A binder for this site on Secreted Ly-6/uPAR domain-containing protein 2 had to reconcile two kinds of chemistry. Lysine, arginine and histidine side chains, which need water or polar partners, lay among phenylalanines and leucines that favor burial, across a surface made mostly of strands and loops.

The target sequence was: MQFHAGFLLAILLSLQLASAQAMWCHHCKGFGGCSHKSRCRGDSTHCVTVATRDLISFNNLPLVTKRCQRGCPTIESLGLGPNVSIVCCQASLCNQD

The starting antibody Fv was: VH: QVQLQESGPGLVKPSETLSLTCTVSGFSLSKGNWHWVRQAPGKGLEWLGVISHSGNAKYNTPFTSRLTISVDTSKNQFSLKLSSVTAADTAVYYCARNETTYLLHWGQGTLVTVSS VL: EIVLTQSPDFQSVTPKEKVTITCRASQSVDDQLHWYQQKPDQSPKLLIKHTDELESGIPSRFSGSGSGTDFTLTINSLEAEDAATYYCQQRYGPHDTFGQGTKLEIK

Modelled complex:
């Protein structure tokens, strides 16, 4: 009984340690911002926020995309446009509004 | 329990405005973003645009001059108007909803034919 | 605009066979690639989200893989009810785009 309990505790601790090392980001799309906590894939290095404005409709809030990503995207990789902003960060859930 | 249902005229004359409404039941418009997608007969899916319950919208580039999406939160509905239609606008029109990034809930679709 | 190109456009397959459908993006979409099934006269139905996450209620014979620009939908041991058109979709960019579709028929 006690030997099984020690073994089960070691397994549970290992699972918790693996989970604690996972990177988390907000992963969502919404006008003006959004929030949806998600666990990233193990090769993710950044939390990213991309905001895109419609050049024609100045009253619209920007469409905000938040995600996990390997590296920080550049404006070139997202397409040409002066109405795009990118913010990257490397701490869990750092891409909050 | 969440249902989306398209409604509107099935036949529209060339040069006129195509007008459709999506009625949402079992779910508030404030919970997600609301899309129009169409499919010409025998062809693939084409994304038209998206709107939030507060009226913020984004349109696919070819449609920016002809397409308006609007909301009526009191009726839990959102609508599509596509002006100056031609036979190329004949399609099944779907409304759909995203919560995070994928389109989970879809209406059944309604065929709109553009013909004289 | 991010263009998604599926292959093949059409495939006639024997039941119980393994089927592979590919989707290639014109630029990286990271893991923001989703798969939909559309049976005749029905609306699209989500199968796989974020490249490889099976949607609730979808049979385990469906799986997804890939990353970046190259993605694959696999149907292990095809069933007759799997005759449909399959679409990939990206929501990485500011505008959604769909692949042109892959139609599967049963021999």
């Amino acid at each position: 009984m006690q030997f099984h309990a020690g073994f089960l505790l070691a397994i549970l601790l290992s699972l918790q340690l693996a989970s604690a090392q996972a990177m988390w980001c907000h992963h969502c799309k919404g006008f003006g911002g959004c929030s949806h906590k998600s666990r990233c894939r193990g090769d993710s290095t950044h939390c990213v926020t991309v905001a895109t404005r419609d050049l024609i409709s100045f009253n619209n809030l920007p469409l905000v995309t938040k995600r996990c990503q390997r590296g920080c995207p550049t404006i070139e990789s997202l397409g040409l446009g002066p109405n795009v902003s990118i913010v990257c960060c490397q701490a869990s859930l750092c891409n909050q509004d | 329990q969440v249902q989306l249902q398209e409604s509107g005229p099935g036949l529209v004359k060339p040069s006129e405005t195509l007008s459709l409404t999506c009625t949402v039941s079992g779910f508030s418009l404030s919970k997600g973003n609301w899309h129009w997608v169409r499919q010409a007969p025998g062809k693939g899916l084409e994304w038209l645009g998206v709107i939030s319950h507060s009226g913020n919208a984004k349109y696919n580039t070819p449609f920016t001059s002809r397409l308006t999406i609007s909301v009526d939160t009191s009726k839990n509905q959102f609508s599509l108007k596509l002006s100056s239609v031609t036979a190329a606008d004949t399609a099944v029109y779907y409304c759909a909803r995203n919560e995070t990034t994928y389109l989970l809930h879809w209406g059944q679709g309604t065929l709109v034919t553009v013909s004289s | 605009e991010i263009v998604l190109t599926q292959s093949p456009d059409f495939q006639s397959v024997t039941p119980k066979e393994k089927v592979t459908i590919t989707c290639r993006a014109s630029q990286s979409v990271d893991d923001q690639l989703h798969w939909y099934q559309q049976k005749p006269d029905q609306s699209p139905k989500l199968l796989i989200k974020h490249t490889d996450e099976l949607e609730s209620g979808i049979p385990s014979r469906f799986s997804g893989s890939g990353s970046g620009t190259d993605f694959t939908l696999t149907i292990n041991s095809l069933e007759a009810e799997d005759a449909a058109t399959y679409y990939c979709q990206q929501r990485y960019g500011p505008h959604d785009t769909f692949g042109q579709g892959t139609k599967l028929e049963i021999k």

All structures were computed, and every effect on binding was estimated from the modelled interface rather than measured. Numbering is sequential along each chain; antibody residues are marked heavy or light, and the others belong to the target.

The first design made the change heavy N33Q in CDR-H1, where the asparagine had hydrogen-bonded to the backbone of Lys29. It was predicted to bind better and became the current lead. The longer glutamine only grazed Lys29 and Gly30, but heavy Thr100 gained a backbone-to-backbone hydrogen bond with Lys29. Light Gln32 also settled against Arg67, while light Tyr92 lost its hydrogen bond to that arginine. The benefit may have come from these surrounding adjustments.

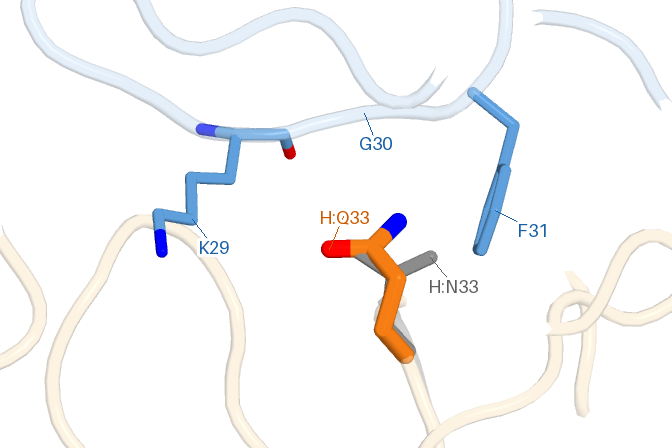
Heavy N33Q beside Lys29, Gly30 and Phe31, with the old side chain in gray, the new one in orange and target residues in blue. These views use one predicted model apiece and draw its polar contacts as dashes; the text follows the consensus of the predictions, so the two can differ.

The second design combined heavy S52I with light Y92D/D96S. Heavy Ser52 had lightly touched Phe31; in CDR-L3, light Tyr92 had rested against Arg67 and Leu78, and light Asp96 had brushed Lys29. Predicted affinity fell sharply. The model could not place the antibody reliably, so there were no new contacts to interpret, and no single change could be blamed.

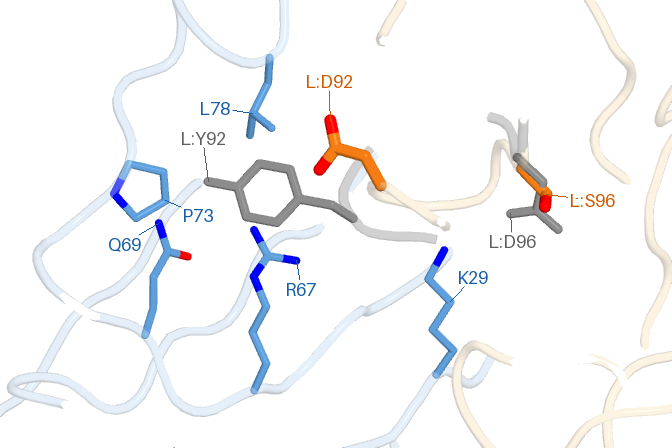
Light Y92D/D96S laid onto the earlier design's pose, near Lys29, Arg67, Gln69 and Leu78.

Light Q27E put a negative charge on a CDR-L1 position that had made only glancing contact with Leu78. This was computed to be strongly unfavorable, and no dependable binding arrangement emerged. A carboxylate may be costly to desolvate beside a leucine, although so faint a contact did not explain so large an effect.

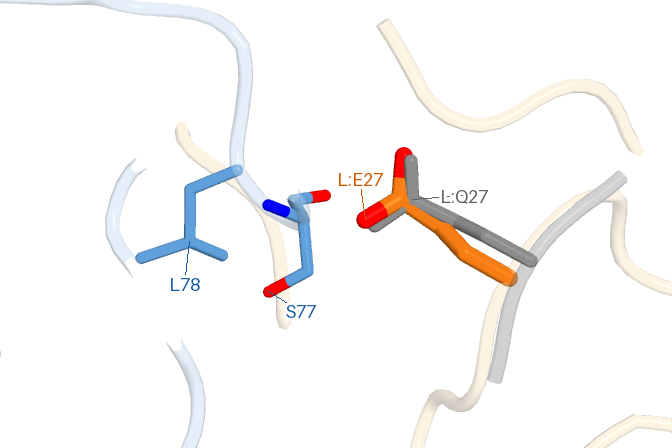
Light Q27E overlaid on the earlier design's pose, with Ser77 and Leu78.

The next design joined heavy Q33N/K58G to light T51V. Heavy Gln33 had grazed Lys29 and Gly30, heavy Lys58 in CDR-H2 had leaned on Phe31 and Leu63, and light Thr51 in CDR-L2 had just reached Arg41. The combination was superior by the score, and all three changes were carried forward, undoing the earlier N33Q. Heavy Asn33 recovered its hydrogen bond to the Lys29 backbone, heavy Gly58 lightly touched Phe31 and Asp54, and light Val51 stayed at the fringe of Arg41. Light Asp31 lost its salt bridge with Arg41. Removing a positive charge beside hydrophobic residues may have helped, but no change was isolated.

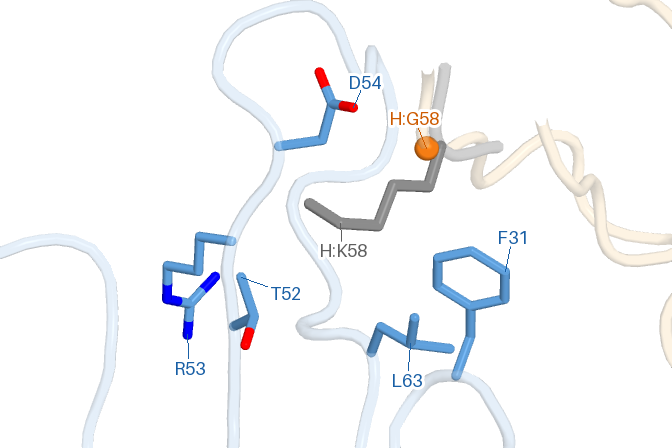
Heavy K58G with Phe31, Thr52, Arg53, Asp54 and Leu63.

Heavy S52W placed a bulky indole in CDR-H2, where the serine now sat against Phe31. The design was predicted to bind far worse. The tryptophan nevertheless contacted Lys29, Gly30, Phe31 and Leu63 and hydrogen-bonded to the Lys29 backbone. Crowding plausibly cost more than those contacts returned.

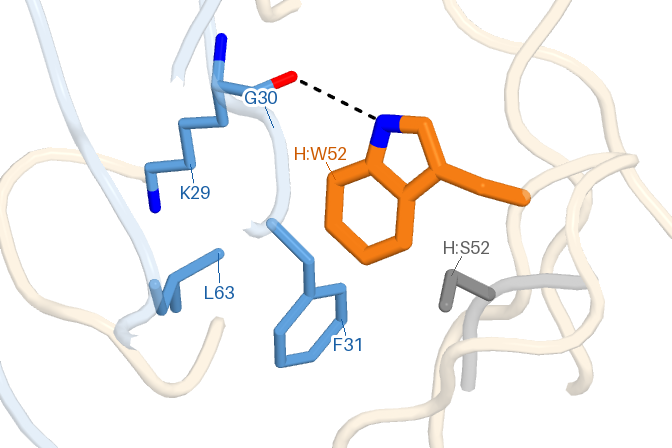
Heavy S52W among Lys29, Gly30, Phe31 and Leu63.

Heavy S52Y exchanged the same serine, beside Phe31, for tyrosine. Predicted affinity fell. The ring lay against Gly30 and Phe31, but heavy Val50 lost its packing against Phe31, as did light Pro94 against Thr52. Both aromatic substitutions suggested limited room at this position.

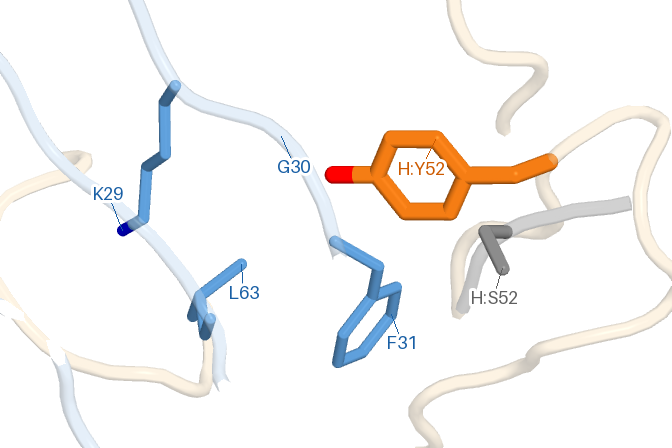
Heavy S52Y with Lys29, Gly30, Phe31 and Leu63.

Heavy K31S shortened a CDR-H1 lysine that had no persistent contact with the target. The change was predicted to boost binding and entered the current lead. The serine made no lasting contact either, so the contacts offered no explanation. Reduced long-range repulsion from the site's basic residues was one possibility.

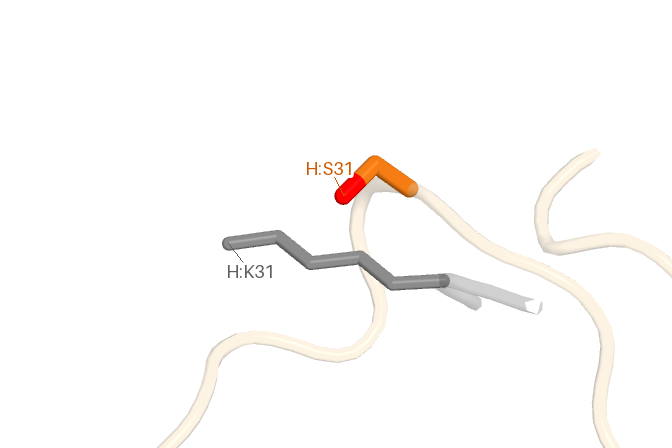
Heavy K31S, with no target residue close enough to be drawn.

Light Y92D was then made alone, replacing a tyrosine that lay against Leu78 and Leu80 and hydrogen-bonded to the Leu78 backbone. It was inferior by the score. The aspartate formed a salt bridge with Arg67, and light Asp30 gained packing against the same arginine. The new ion pair apparently could not replace a side chain that served both the leucines and the backbone.

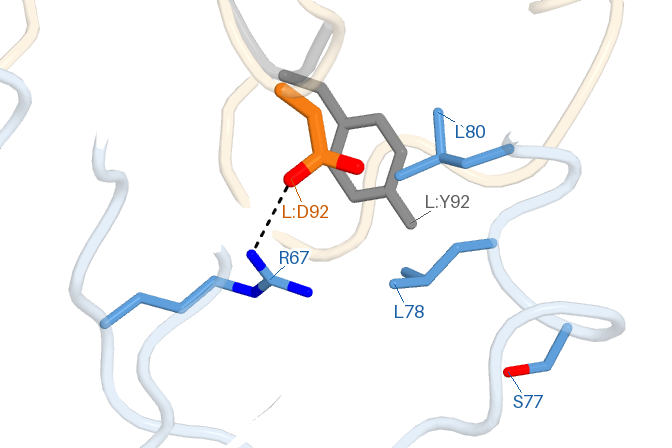
Light Y92D near Arg67, Ser77, Leu78 and Leu80.

Another design combined heavy Y59F with light D30S/D52A. Heavy Tyr59 had brushed Ser57, while light Asp30 and light Asp52 had formed salt bridges with Arg67 and Arg41, respectively. Predicted affinity was about unchanged, and the current lead stood. Heavy Phe59 met Phe58, light Ser30 hydrogen-bonded to and rested against Arg67, and light Ala52 had no steady partner. Hydrogen bonds from the light His50 backbone to Arg41 and from light His95 to Ser57 disappeared. Gains may have offset losses, or the salt bridges may have contributed little.

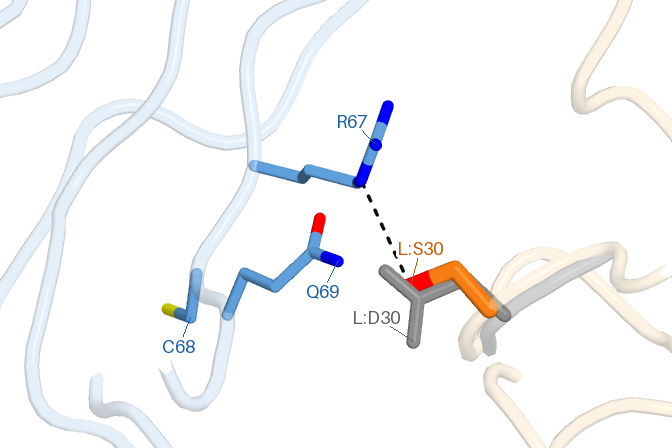
Light D30S beside Arg67, Cys68 and Gln69.

Light H95P altered a CDR-L3 histidine that had both touched and hydrogen-bonded to Ser57. It was predicted to diminish binding greatly. The proline contacted Ile56, and light Pro94 reached Leu63, but heavy Thr64 lost its contact with Ile56. Hydrogen bonds from light Tyr92 to the Leu78 backbone and from the light Gly93 backbone to Lys29 also vanished. Proline restricts backbone geometry and cannot donate a hydrogen bond, so it probably disturbed the loop beyond its own position.

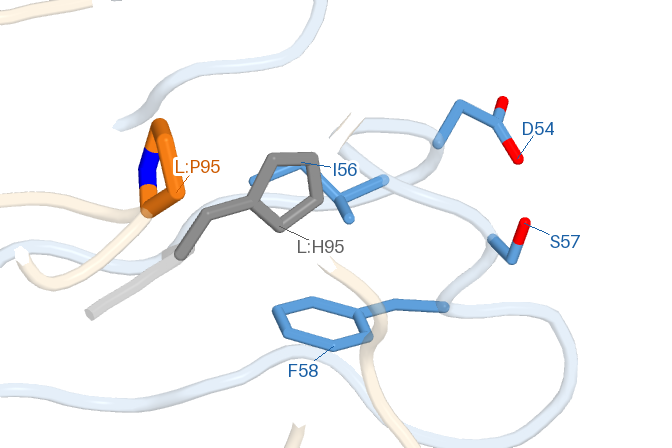
Light H95P with Asp54, Ile56, Ser57 and Phe58.

Light P94L replaced the neighboring proline, which had nestled against Thr52 and Phe58. The design was predicted to bind worse. Leucine retained only the Thr52 contact, while light His95 lost its hydrogen bond to Ser57 and light Gln27 its packing against Gly79. Here the proline's rigidity likely supported a useful loop shape.

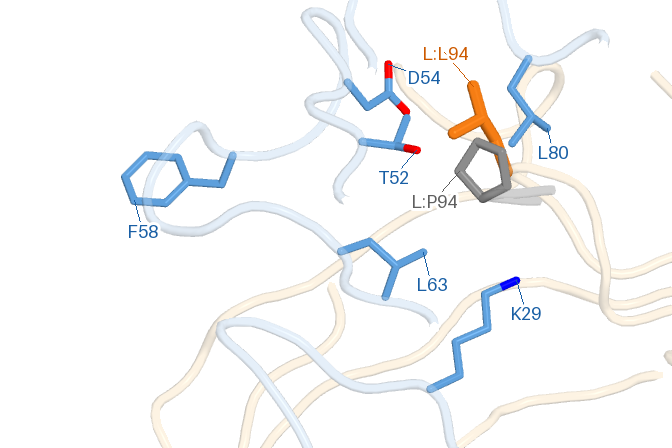
Light P94L amid Thr52, Phe58, Leu63 and Leu80.

Heavy S52D introduced a short acidic side chain where the current lead's serine only skimmed Phe31. Predicted affinity rose, and the change was kept. The aspartate fitted against Phe31 without forming a salt bridge. It may have filled the available space without the crowding of an aromatic ring, and its charge may have suited the site's basic residues from a distance.

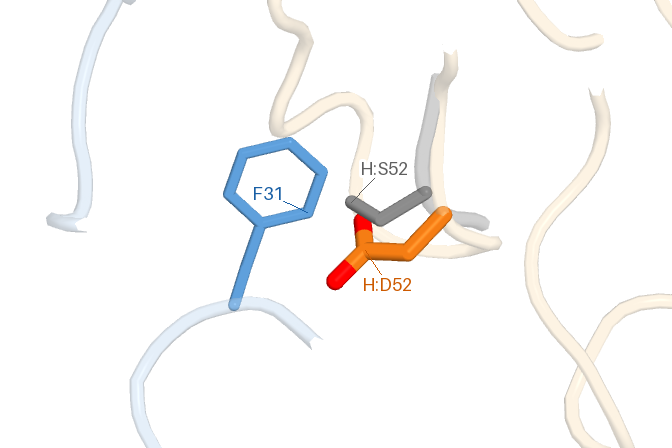
Heavy S52D next to Phe31.

Light D31S removed a CDR-L1 carboxylate at the margins of His27 and Arg41. This was computed to be unfavorable. The serine retained a faint contact with Arg41, and light Pro94 gained one with Leu80. However, light Asp30 lost its salt bridge with Arg67, light Gln27 its packing against Gly79, and light Tyr92 its hydrogen bond to the Leu78 backbone. The aspartate may have helped orient the light chain despite touching little itself.

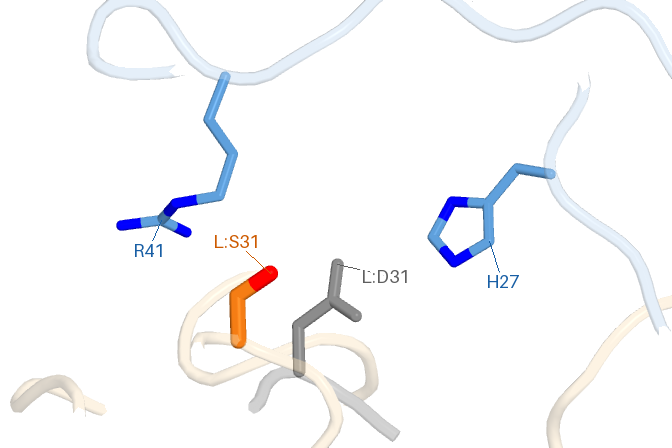
Light D31S with His27 and Arg41.

Heavy V50L enlarged a CDR-H2 side chain that rested on Phe31. The design was about equal by the score and was not adopted. Leucine made the same contact, suggesting that either aliphatic residue sufficed.

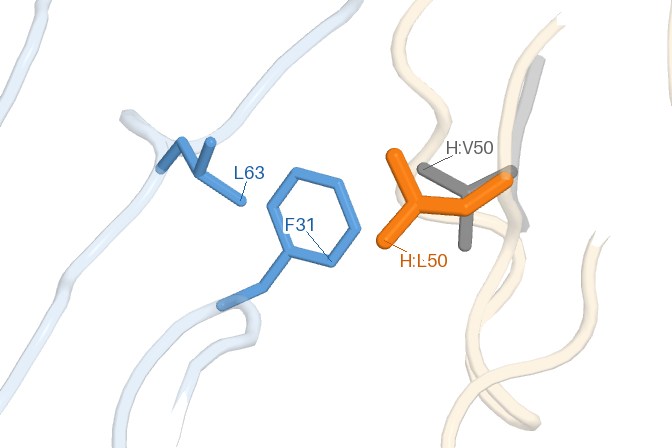
Heavy V50L near Phe31 and Leu63.

Light D52S removed the CDR-L2 aspartate that formed a salt bridge with Arg41. Predicted binding hardly moved, and the current lead was retained. The serine found no regular partner. As with the earlier design containing alanine here, the ion pair seemed dispensable, perhaps because water solvated the arginine about as well.

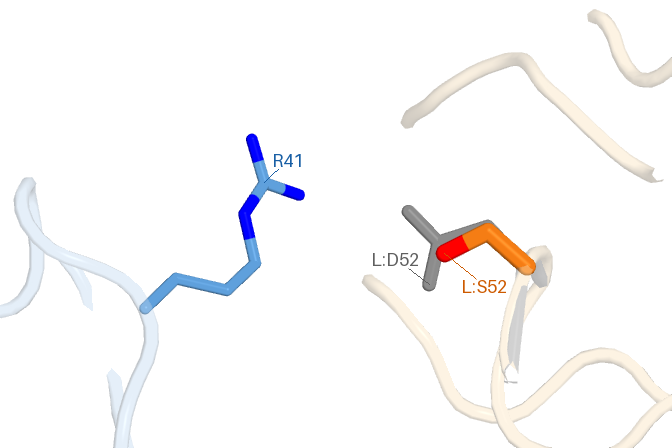
Light D52S with Arg41.

The best design overall carried heavy K31S/S52D/K58G and light T51V. It was predicted to bind far better than the start, and its interface was modelled with confidence.

Its sequence was: VH: QVQLQESGPGLVKPSETLSLTCTVSGFSLSSGNWHWVRQAPGKGLEWLGVIDHSGNAGYNTPFTSRLTISVDTSKNQFSLKLSSVTAADTAVYYCARNETTYLLHWGQGTLVTVSS VL: EIVLTQSPDFQSVTPKEKVTITCRASQSVDDQLHWYQQKPDQSPKLLIKHVDELESGIPSRFSGSGSGTDFTLTINSLEAEDAATYYCQQRYGPHDTFGQGTKLEIK

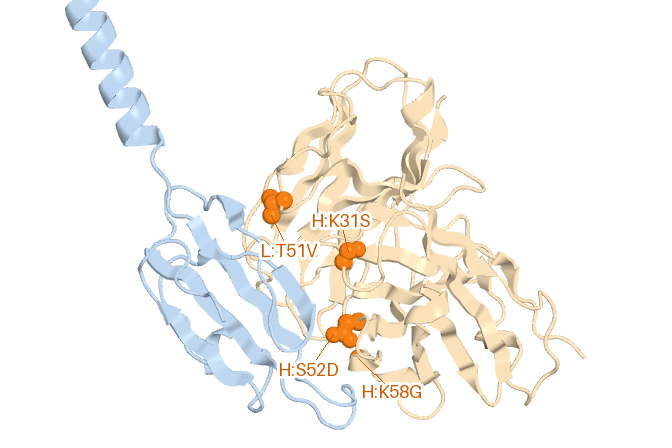
The whole final complex, with the target in pale blue, the binder in pale orange and side chains that differ from the start as orange spheres.

Taken together, the predictions favored compact side chains around Phe31: aspartate at heavy 52, valine or leucine at heavy 50, and glycine at heavy 58, though that glycine was tested only in combination. Lys29 was a polar hub, with heavy Asn33 and heavy Thr100 bonding to its backbone and light Asp96 pairing with its charge, while CDR-H2 also hydrogen-bonded along the loop from Ser57 to Asn60. In CDR-L3, the models preferred light Tyr92 against Leu78 and Leu80, a rigid light Pro94 against Thr52 and Phe58, and a hydrogen-bonding light His95 at Ser57.

Charge preferences depended on position. The predictions favored serine over lysine at heavy 31 and aspartate over serine at light 31, but were indifferent to the salt bridge from light 52. They argued against aromatic bulk at heavy 52, proline at light 95, and acidic side chains at light 27 or light 92, where the antibody faced the surface around Leu78.